# Binding the sheet edge of an Imm33-like protein

A tryptophan marked the site, lying on a β-sheet with a glutamate to either side along its strand. It belonged to the target, an Imm33-like domain-containing protein from Burkholderia, against which a 94-residue minibinder was varied. All structures and changes in binding described here were predicted by a computational model, and none was measured.

Target: MVAIAFETLGKYPLHGERVVLSKGEKISWYFFCGGTAEQSRQFKPVHVAHLADVLPEVVRFLKMPPGSGFMIDSAGHEEIWVERDGGIEVMKIER

Starting binder: PKIKINELTVSKDKKQVDLKVTIEFLSGTIRNFTLKYLSNKPLKDFEMRQAVEQFVFLILRRVEGSIPFKELKDLERELTEELMSALAEAIKAN

A model of the two together, with the target as the first chain:
């Protein structure tokens, strides 16, 4: 199961975040679109088997570990990040 | 919120931007945020601005559930303004 904020789809940037699960949590991946400081995002659960039908462009990131994320902007630029030792390391992906 | 920029540096080859801030929220809580932004190619000025925007976004994402929406909006504006000003100075120093 992953979580998608369907009302945000079609906007840019497209974001994915994989949270570290705590007690009782079953959803690690969260996908959403749009800029900063959004007041609310309504996440709905989706089976991983259906993810390619809804958001094929995120499937290749599913292997990334908990505590990581990615961003895809309207120009096709991509960034990935990981949390390390109290900070975030972002890598801009060219080409 | 009170913002202190502890570091904003652009590497000599322009392939790395280091960002560190300390934020004191209206609640009195103090948190530190750090980002290292890496690229295989020298970053153009607009790409360095994108690094600042990404840092602001990630900070807001981390705190949006823990502070009032009004404070979140103020934080977005103030972080962006202060970090973009600091970035402009860092670019001139290179």
């Amino acid at each position: 199961m992953v979580a998608i904020a369907f009302e945000t789809l079609g906007k840019y940037p497209l974001h994915g975040e994989r949270v570290v699960l705590s007690k009782g949590e079953k959803i690690s991946w969260y996908f959403f679109c749009g800029g900063t400081a959004e007041q609310s995002r309504q996440f709905k659960p989706v089976h991983v088997a259906h993810l390619a039908d809804v958001l094929p462009e995120v499937v290749r990131f599913l292997k990334m570990p908990p505590g990581s994320g990615f961003m895809i902007d309207s120009a096709g630029h991509e960034e990935i990040w990981v949390e390390r030792d109290g900070g975030i390391e972002v890598m801009k992906i060219e080409r | 919120p009170k913002i202190k920029i502890n570091e904003l540096t652009v590497s000599k080859d322009k392939k790395q931007v280091d960002l560190k801030v300390t934020i004191e929220f209206l609640s009195g809580t103090i948190r530190n945020f750090t980002l290292k932004y890496l690229s295989n190619k020298p970053l153009k000025d607009f790409e360095m601005r994108q690094a600042v925007e990404q840092f602001v976004f990630l900070i807001l994402r981390r705190v949006e559930g823990s502070i009032p929406f009004k404070e979140l909006k103020d934080l977005e504006r103030e972080l962006t303004e202060e970090l973009m000003s600091a970035l402009a100075e860092a670019i001139k120093a290179n």

Initially, the binder's third strand paired with the backbone of target Ile88, Val90 and Lys92. Its first helix crossed the target's sheet at Trp81 and Phe32, while its second reached the target loop around Thr36. Each round mutated the best binder so far, called the reference.

## Round 1

The variant combining Ser39 to Thr, Arg61 to Asn and Arg62 to Pro was predicted to bind much less tightly than the starting reference. It could not be placed reliably. Both arginines had formed salt bridges with target Glu17, and Arg62 also with Glu83. Lost charge pairing or proline's disruption of the helix may have contributed.

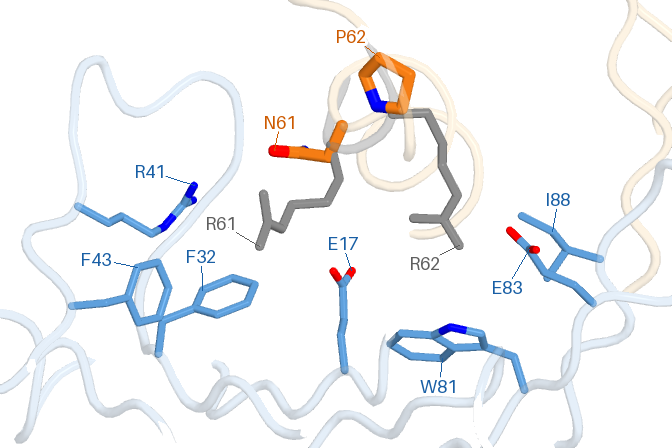
Arg61 to Asn and Arg62 to Pro, overlaid on the reference pose near target Glu17, Arg41 and Glu83, with old side chains gray, new ones orange and target residues blue. Dashes in these pictures mark polar contacts in a single prediction; the text follows the consensus of the predictions, so the two can differ.

## Round 2

In the computational screen, Leu35 to Trp was predicted to weaken binding. On the pairing strand, leucine had rested against target Ile88 and Val90. Tryptophan kept only Ile88, suggesting that its broad ring fitted these branched side chains poorly.

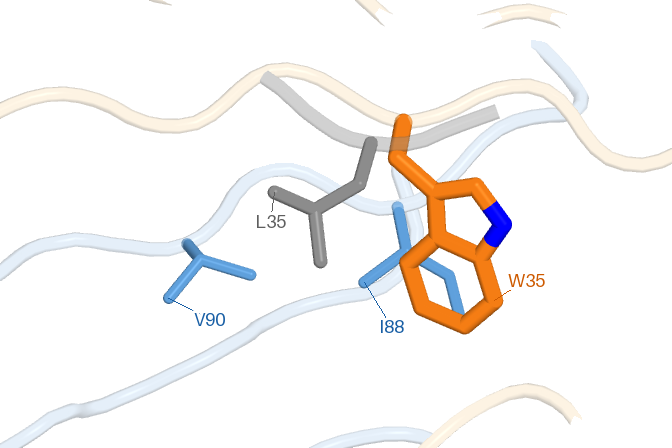
Leu35 to Trp beside target Ile88 and Val90.

## Round 3

Owing to Phe69 to Met, the modelled complex strengthened, and this variant became the reference. The second-helix phenylalanine had touched target Gln39, whereas methionine found no lasting partner. Elsewhere, binder Ser39 gained packing against target Lys92 while other packing was lost. The contacts did not explain the gain.

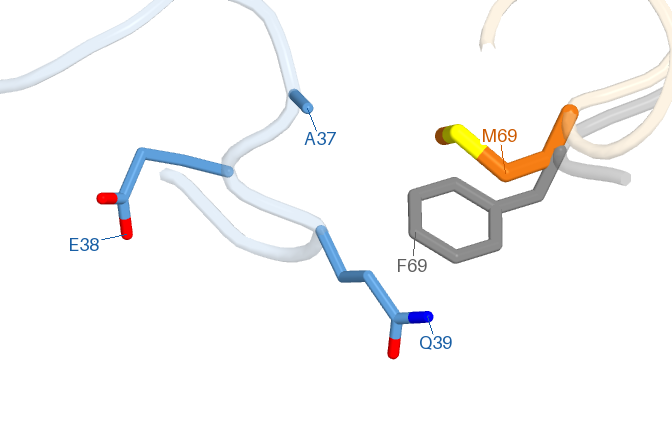
Phe69 to Met near target Ala37, Glu38 and Gln39.

## Round 4

With Lys36 to Ala, Leu38 to Phe and Arg61 to Lys, the binder was expected to hold far less tightly than the reference. No dependable pose emerged. The side chains of Lys36 and Leu38 had met target Glu89 and Met91 across the paired strands, and Arg61 had bridged to target Glu17. Any of the three mutations could have been responsible.

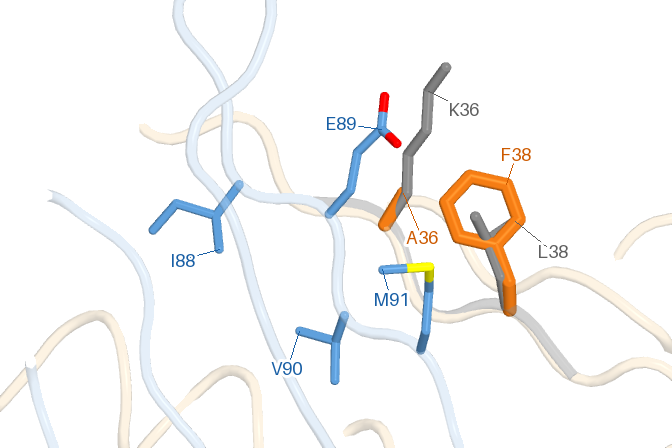
Lys36 to Ala and Leu38 to Phe, overlaid on the reference pose beside target Ile88 through Met91.

## Round 5

Leu38 to Tyr was predicted to weaken binding. Tyrosine preserved the backbone hydrogen bonds to target Val90 and Lys92 and the contact with Met91. Binder Asn40 gained contacts along the target's tail, but binder Phe57 lost target His15 and Trp81. Accommodating the ring may therefore have cost packing under the first helix.

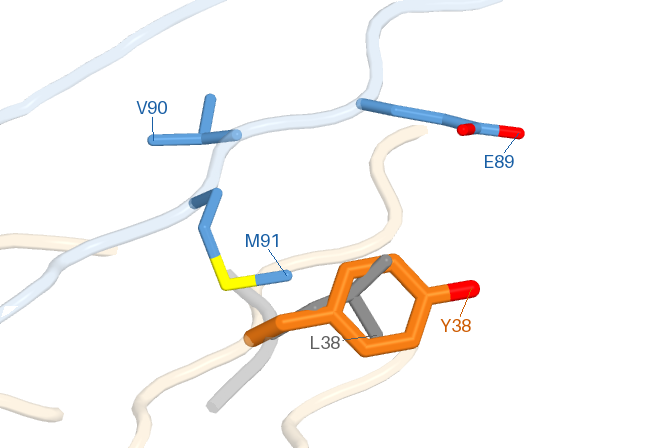
Leu38 to Tyr beside target Glu89, Val90 and Met91.

## Round 6

Through Leu60 to Gly, Arg61 to Glu and Glu64 to Arg, the computed complex grew stronger, and all three first-helix mutations were carried forward.

Arg61 had paired with target Glu17 while lying near the like charge of target Arg41. Glu61 reversed this arrangement, bridging to Arg41 while lying near Glu17. Position 64 gave up its own salt bridge to target Arg41, but the new arginine lay against that residue, despite their shared charge, and hydrogen-bonded to the backbone of target Thr36. Gly60 surrendered most of leucine's contact with Thr36, while the second helix gained contacts with target Thr36 and Ala37. A better hold on this loop was a plausible cause, though no mutation could be credited alone.

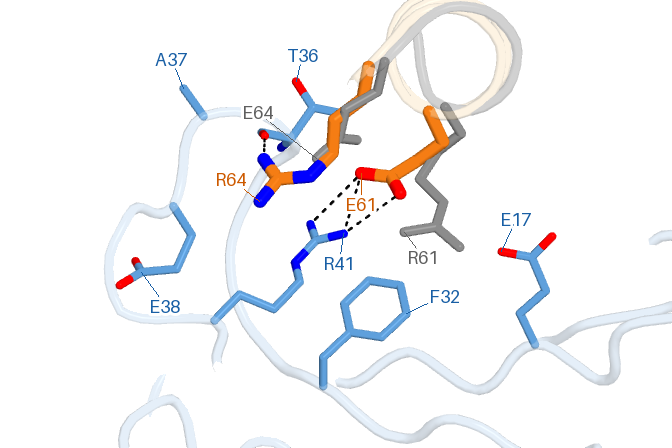
Arg61 to Glu and Glu64 to Arg near target Glu17, Thr36 and Arg41.

## Round 7

The Asn40 to Met variant was computed to bind far less tightly than the reference. This loop asparagine had only grazed target Glu94, and methionine made no persistent contact. Yet the binder shifted, losing packing against target Met91, Lys92 and Thr36. Asparagine may have supported the loop's shape.

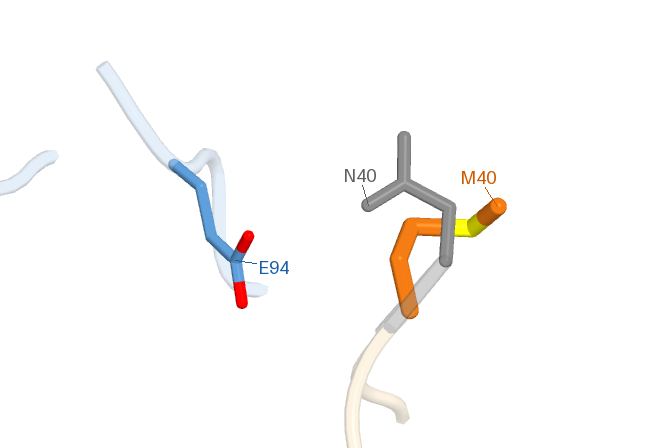
Asn40 to Met near target Glu94.

## Round 8

Together, Tyr37 to Trp, Leu43 to Gln and Gln54 to Asn were predicted to weaken binding greatly. Trp37 still covered target Val90 and Lys92 but, lacking tyrosine's hydroxyl, lost the hydrogen bonds to target His77 and Glu79. Asn54 exchanged packing against Glu79 for a hydrogen bond, and loop position 43 stayed peripheral. The hydroxyl was a plausible contributor, though its loss was not tested alone.

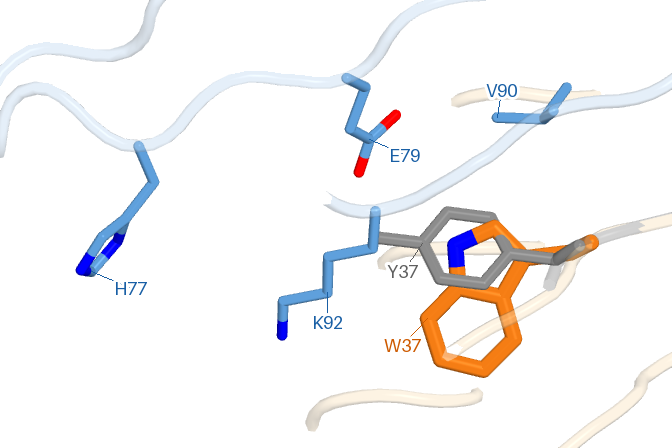
Tyr37 to Trp among target His77, Glu79, Val90 and Lys92.

## Round 9

Owing to Arg64 to Trp, the modelled complex weakened. Tryptophan leaned on target Thr36 but lost arginine's hydrogen bond to that residue's backbone and its contact with target Arg41. Bulk apparently could not replace a long, flexible hydrogen-bond donor.

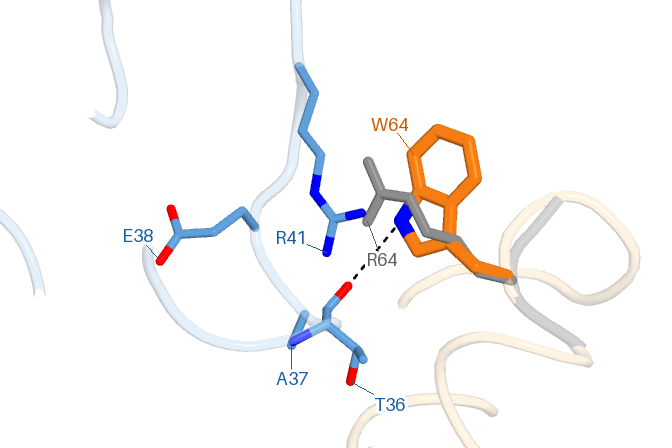
Arg64 to Trp near target Thr36 and Arg41.

## Round 10

The variant bearing Leu38 to Asp, Leu43 to Asp and Phe57 to His was predicted to bind much less tightly than the reference, and its placement was uncertain. Leu38 had covered target Met91, Leu43 had brushed target Lys92, and Phe57 had nestled among target His15, Phe32 and Thr36. Three more polar side chains probably left too little hydrophobic surface.

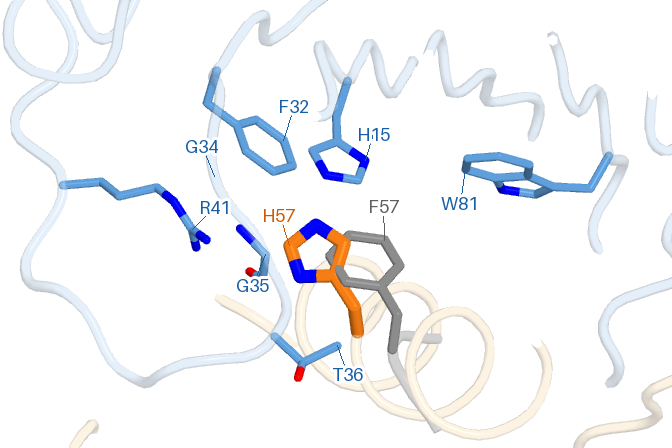
Phe57 to His among target His15, Phe32, Thr36 and Trp81.

## Round 11

In the screen, Glu61 to Asp with Arg64 to Gly was predicted to weaken binding sharply. No trustworthy pose remained. The shorter aspartate might have struggled to reach target Arg41, while glycine removed the side chain that had bonded to target Thr36 and may have loosened the helix.

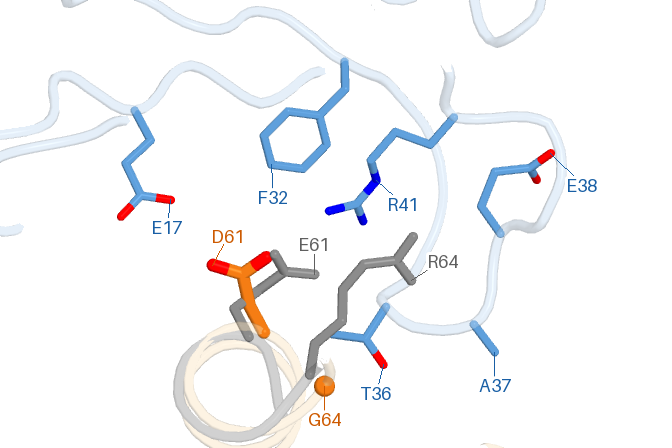
Glu61 to Asp and Arg64 to Gly, overlaid on the reference pose near target Thr36 and Arg41.

## Round 12

With Leu43 to Tyr and Leu58 to Val, the computed complex weakened greatly and lacked a reliable arrangement. Leu58 had reached from the first helix to target Trp81 and Ile88. Valine, shorter and less suited to helices, may have left a gap, although tyrosine in the binder's loop could also have interfered.

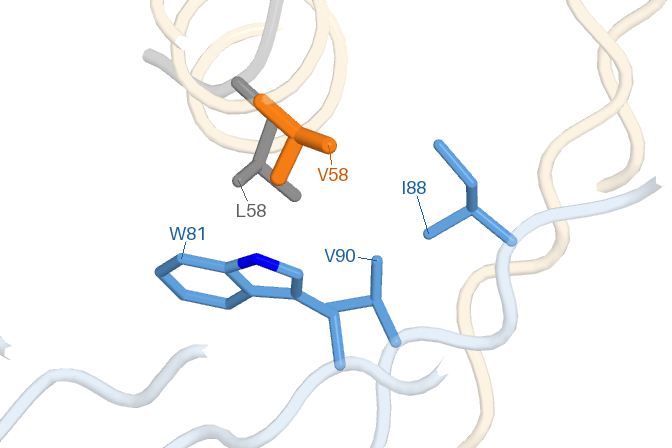
Leu58 to Val near target Trp81, Ile88 and Val90.

## Round 13

The variant with Glu47 to Gln, Arg62 to Tyr and Glu76 to Asn was expected to bind far less tightly than the reference. Gln47 still touched target Lys92 and bonded to Glu94, but the salt bridge to Lys92 was gone. Tyr62 lost arginine's contact with target Ile88, and Asn76 lost the hydrogen bond to target Thr36. Gains elsewhere apparently failed to offset these losses on both helices.

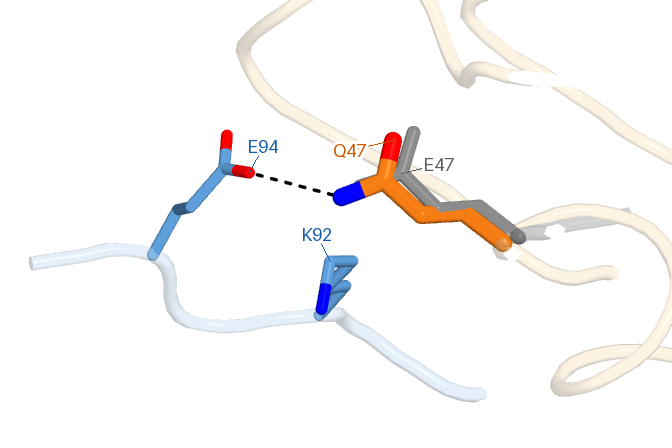
Glu47 to Gln beside target Lys92 and Glu94.

## Round 14

Leu38 to Ile, Gln54 to Tyr and Phe57 to Gln were jointly predicted to weaken binding severely. The binder adopted another pose, with the backbone of position 38 pairing to target Lys92 and Glu94 instead of Val90 and Lys92. Tyr54 bonded to target Glu79, while Gln57 kept none of phenylalanine's packing. The altered strand register could not be assigned to one mutation.

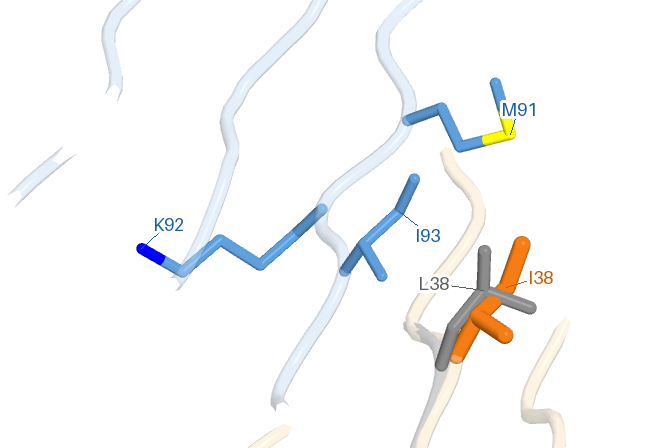
Leu38 to Ile near target Met91, Lys92 and Ile93, with the reference overlaid on the variant's pose.

## Round 15

Owing to Gln54 to Tyr and Arg64 to Gln, the modelled complex became much weaker, with no well-defined pose. Tyrosine may have crowded the sheet where Gln54 had met target Glu79, and Gln64 may have fallen short of the backbone of target Thr36.

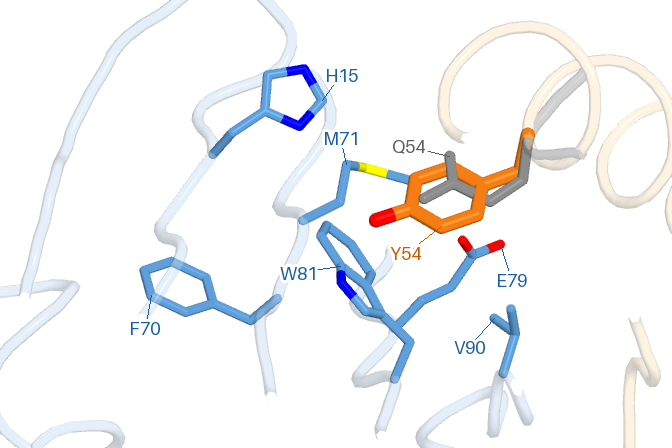
Gln54 to Tyr, overlaid on the reference pose near target Met71, Glu79 and Trp81.

## Round 16

The Arg64 to Phe variant was predicted to bind less tightly than the reference. Phenylalanine kept neither the hydrogen bond to target Thr36 nor the contact with target Arg41. As with tryptophan, an aromatic ring seemed a poor match for this polar loop.

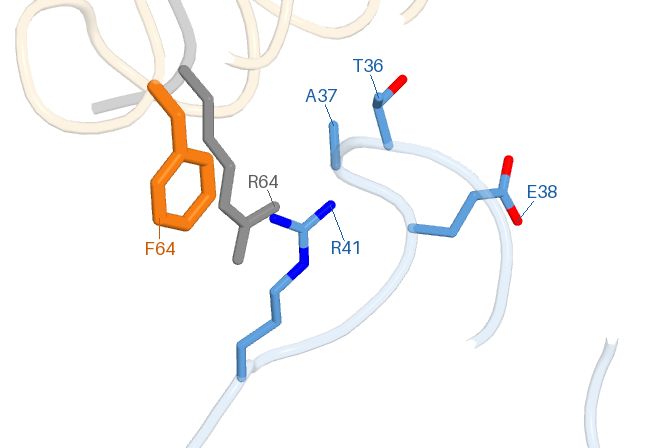
Arg64 to Phe near target Thr36 and Arg41.

## Round 17

In the screen, Gln50 to Arg with Gln54 to Val was predicted to strengthen binding, and both were kept. Gln50, on the first helix, had lacked a steady partner, whereas arginine formed salt bridges with target Asp73 and Glu79. One turn along, valine retained glutamine's contact with Glu79 and added target Met71 and Val90. Binder Phe57 also traded target Phe32 for Met71. The pair appeared to complement adjoining acidic and hydrophobic patches, though their shares were not separated.

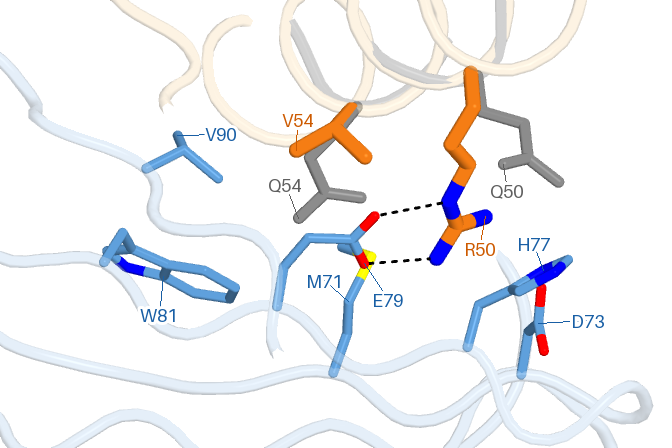
Gln50 to Arg and Gln54 to Val among target Met71, Asp73, Glu79 and Val90.

## What the target asked of a binder

The round 17 design was the best overall, with a confidently modelled interface and much stronger predicted binding than the start. It carried Gln50 to Arg, Gln54 to Val, Leu60 to Gly, Arg61 to Glu, Glu64 to Arg and Phe69 to Met.

Final binder: PKIKINELTVSKDKKQVDLKVTIEFLSGTIRNFTLKYLSNKPLKDFEMRRAVEVFVFLIGERVRGSIPMKELKDLERELTEELMSALAEAIKAN

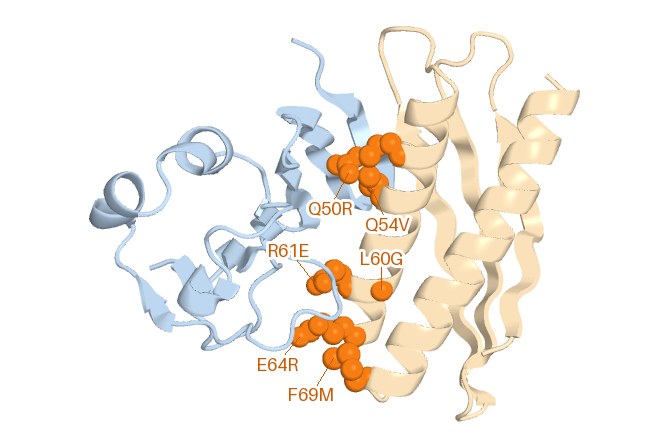
The final complex, with the target pale blue, the binder pale orange and side chains differing from the start as orange spheres.

The predictions favored a binder strand paired through positions 34, 36 and 38 with target Ile88, Val90 and Lys92. Leucine suited binder positions 35 and 38, and Tyr37 supplied a hydrogen bond to target Glu79. On the first helix, compact Val54, aromatic Phe57 and aliphatic Leu58 covered the sheet around target Met71 and Trp81.

Around this core, the favored design matched charges, pairing binder Glu47 with target Lys92, Arg50 with target Asp73 and Glu79, Glu61 with target Arg41, and Arg62 with target Glu83. Binder Arg64 and Glu76 held the target's Thr36 loop through hydrogen bonds.

The predictions argued most directly against the aromatic replacements tried at binder positions 35, 38 and 64, and against methionine in place of Asn40. Combined mutations suggested, less certainly, avoiding tyrosine at 54, polar residues at 57, shorter side chains at 58 and 61, and proline within the first helix.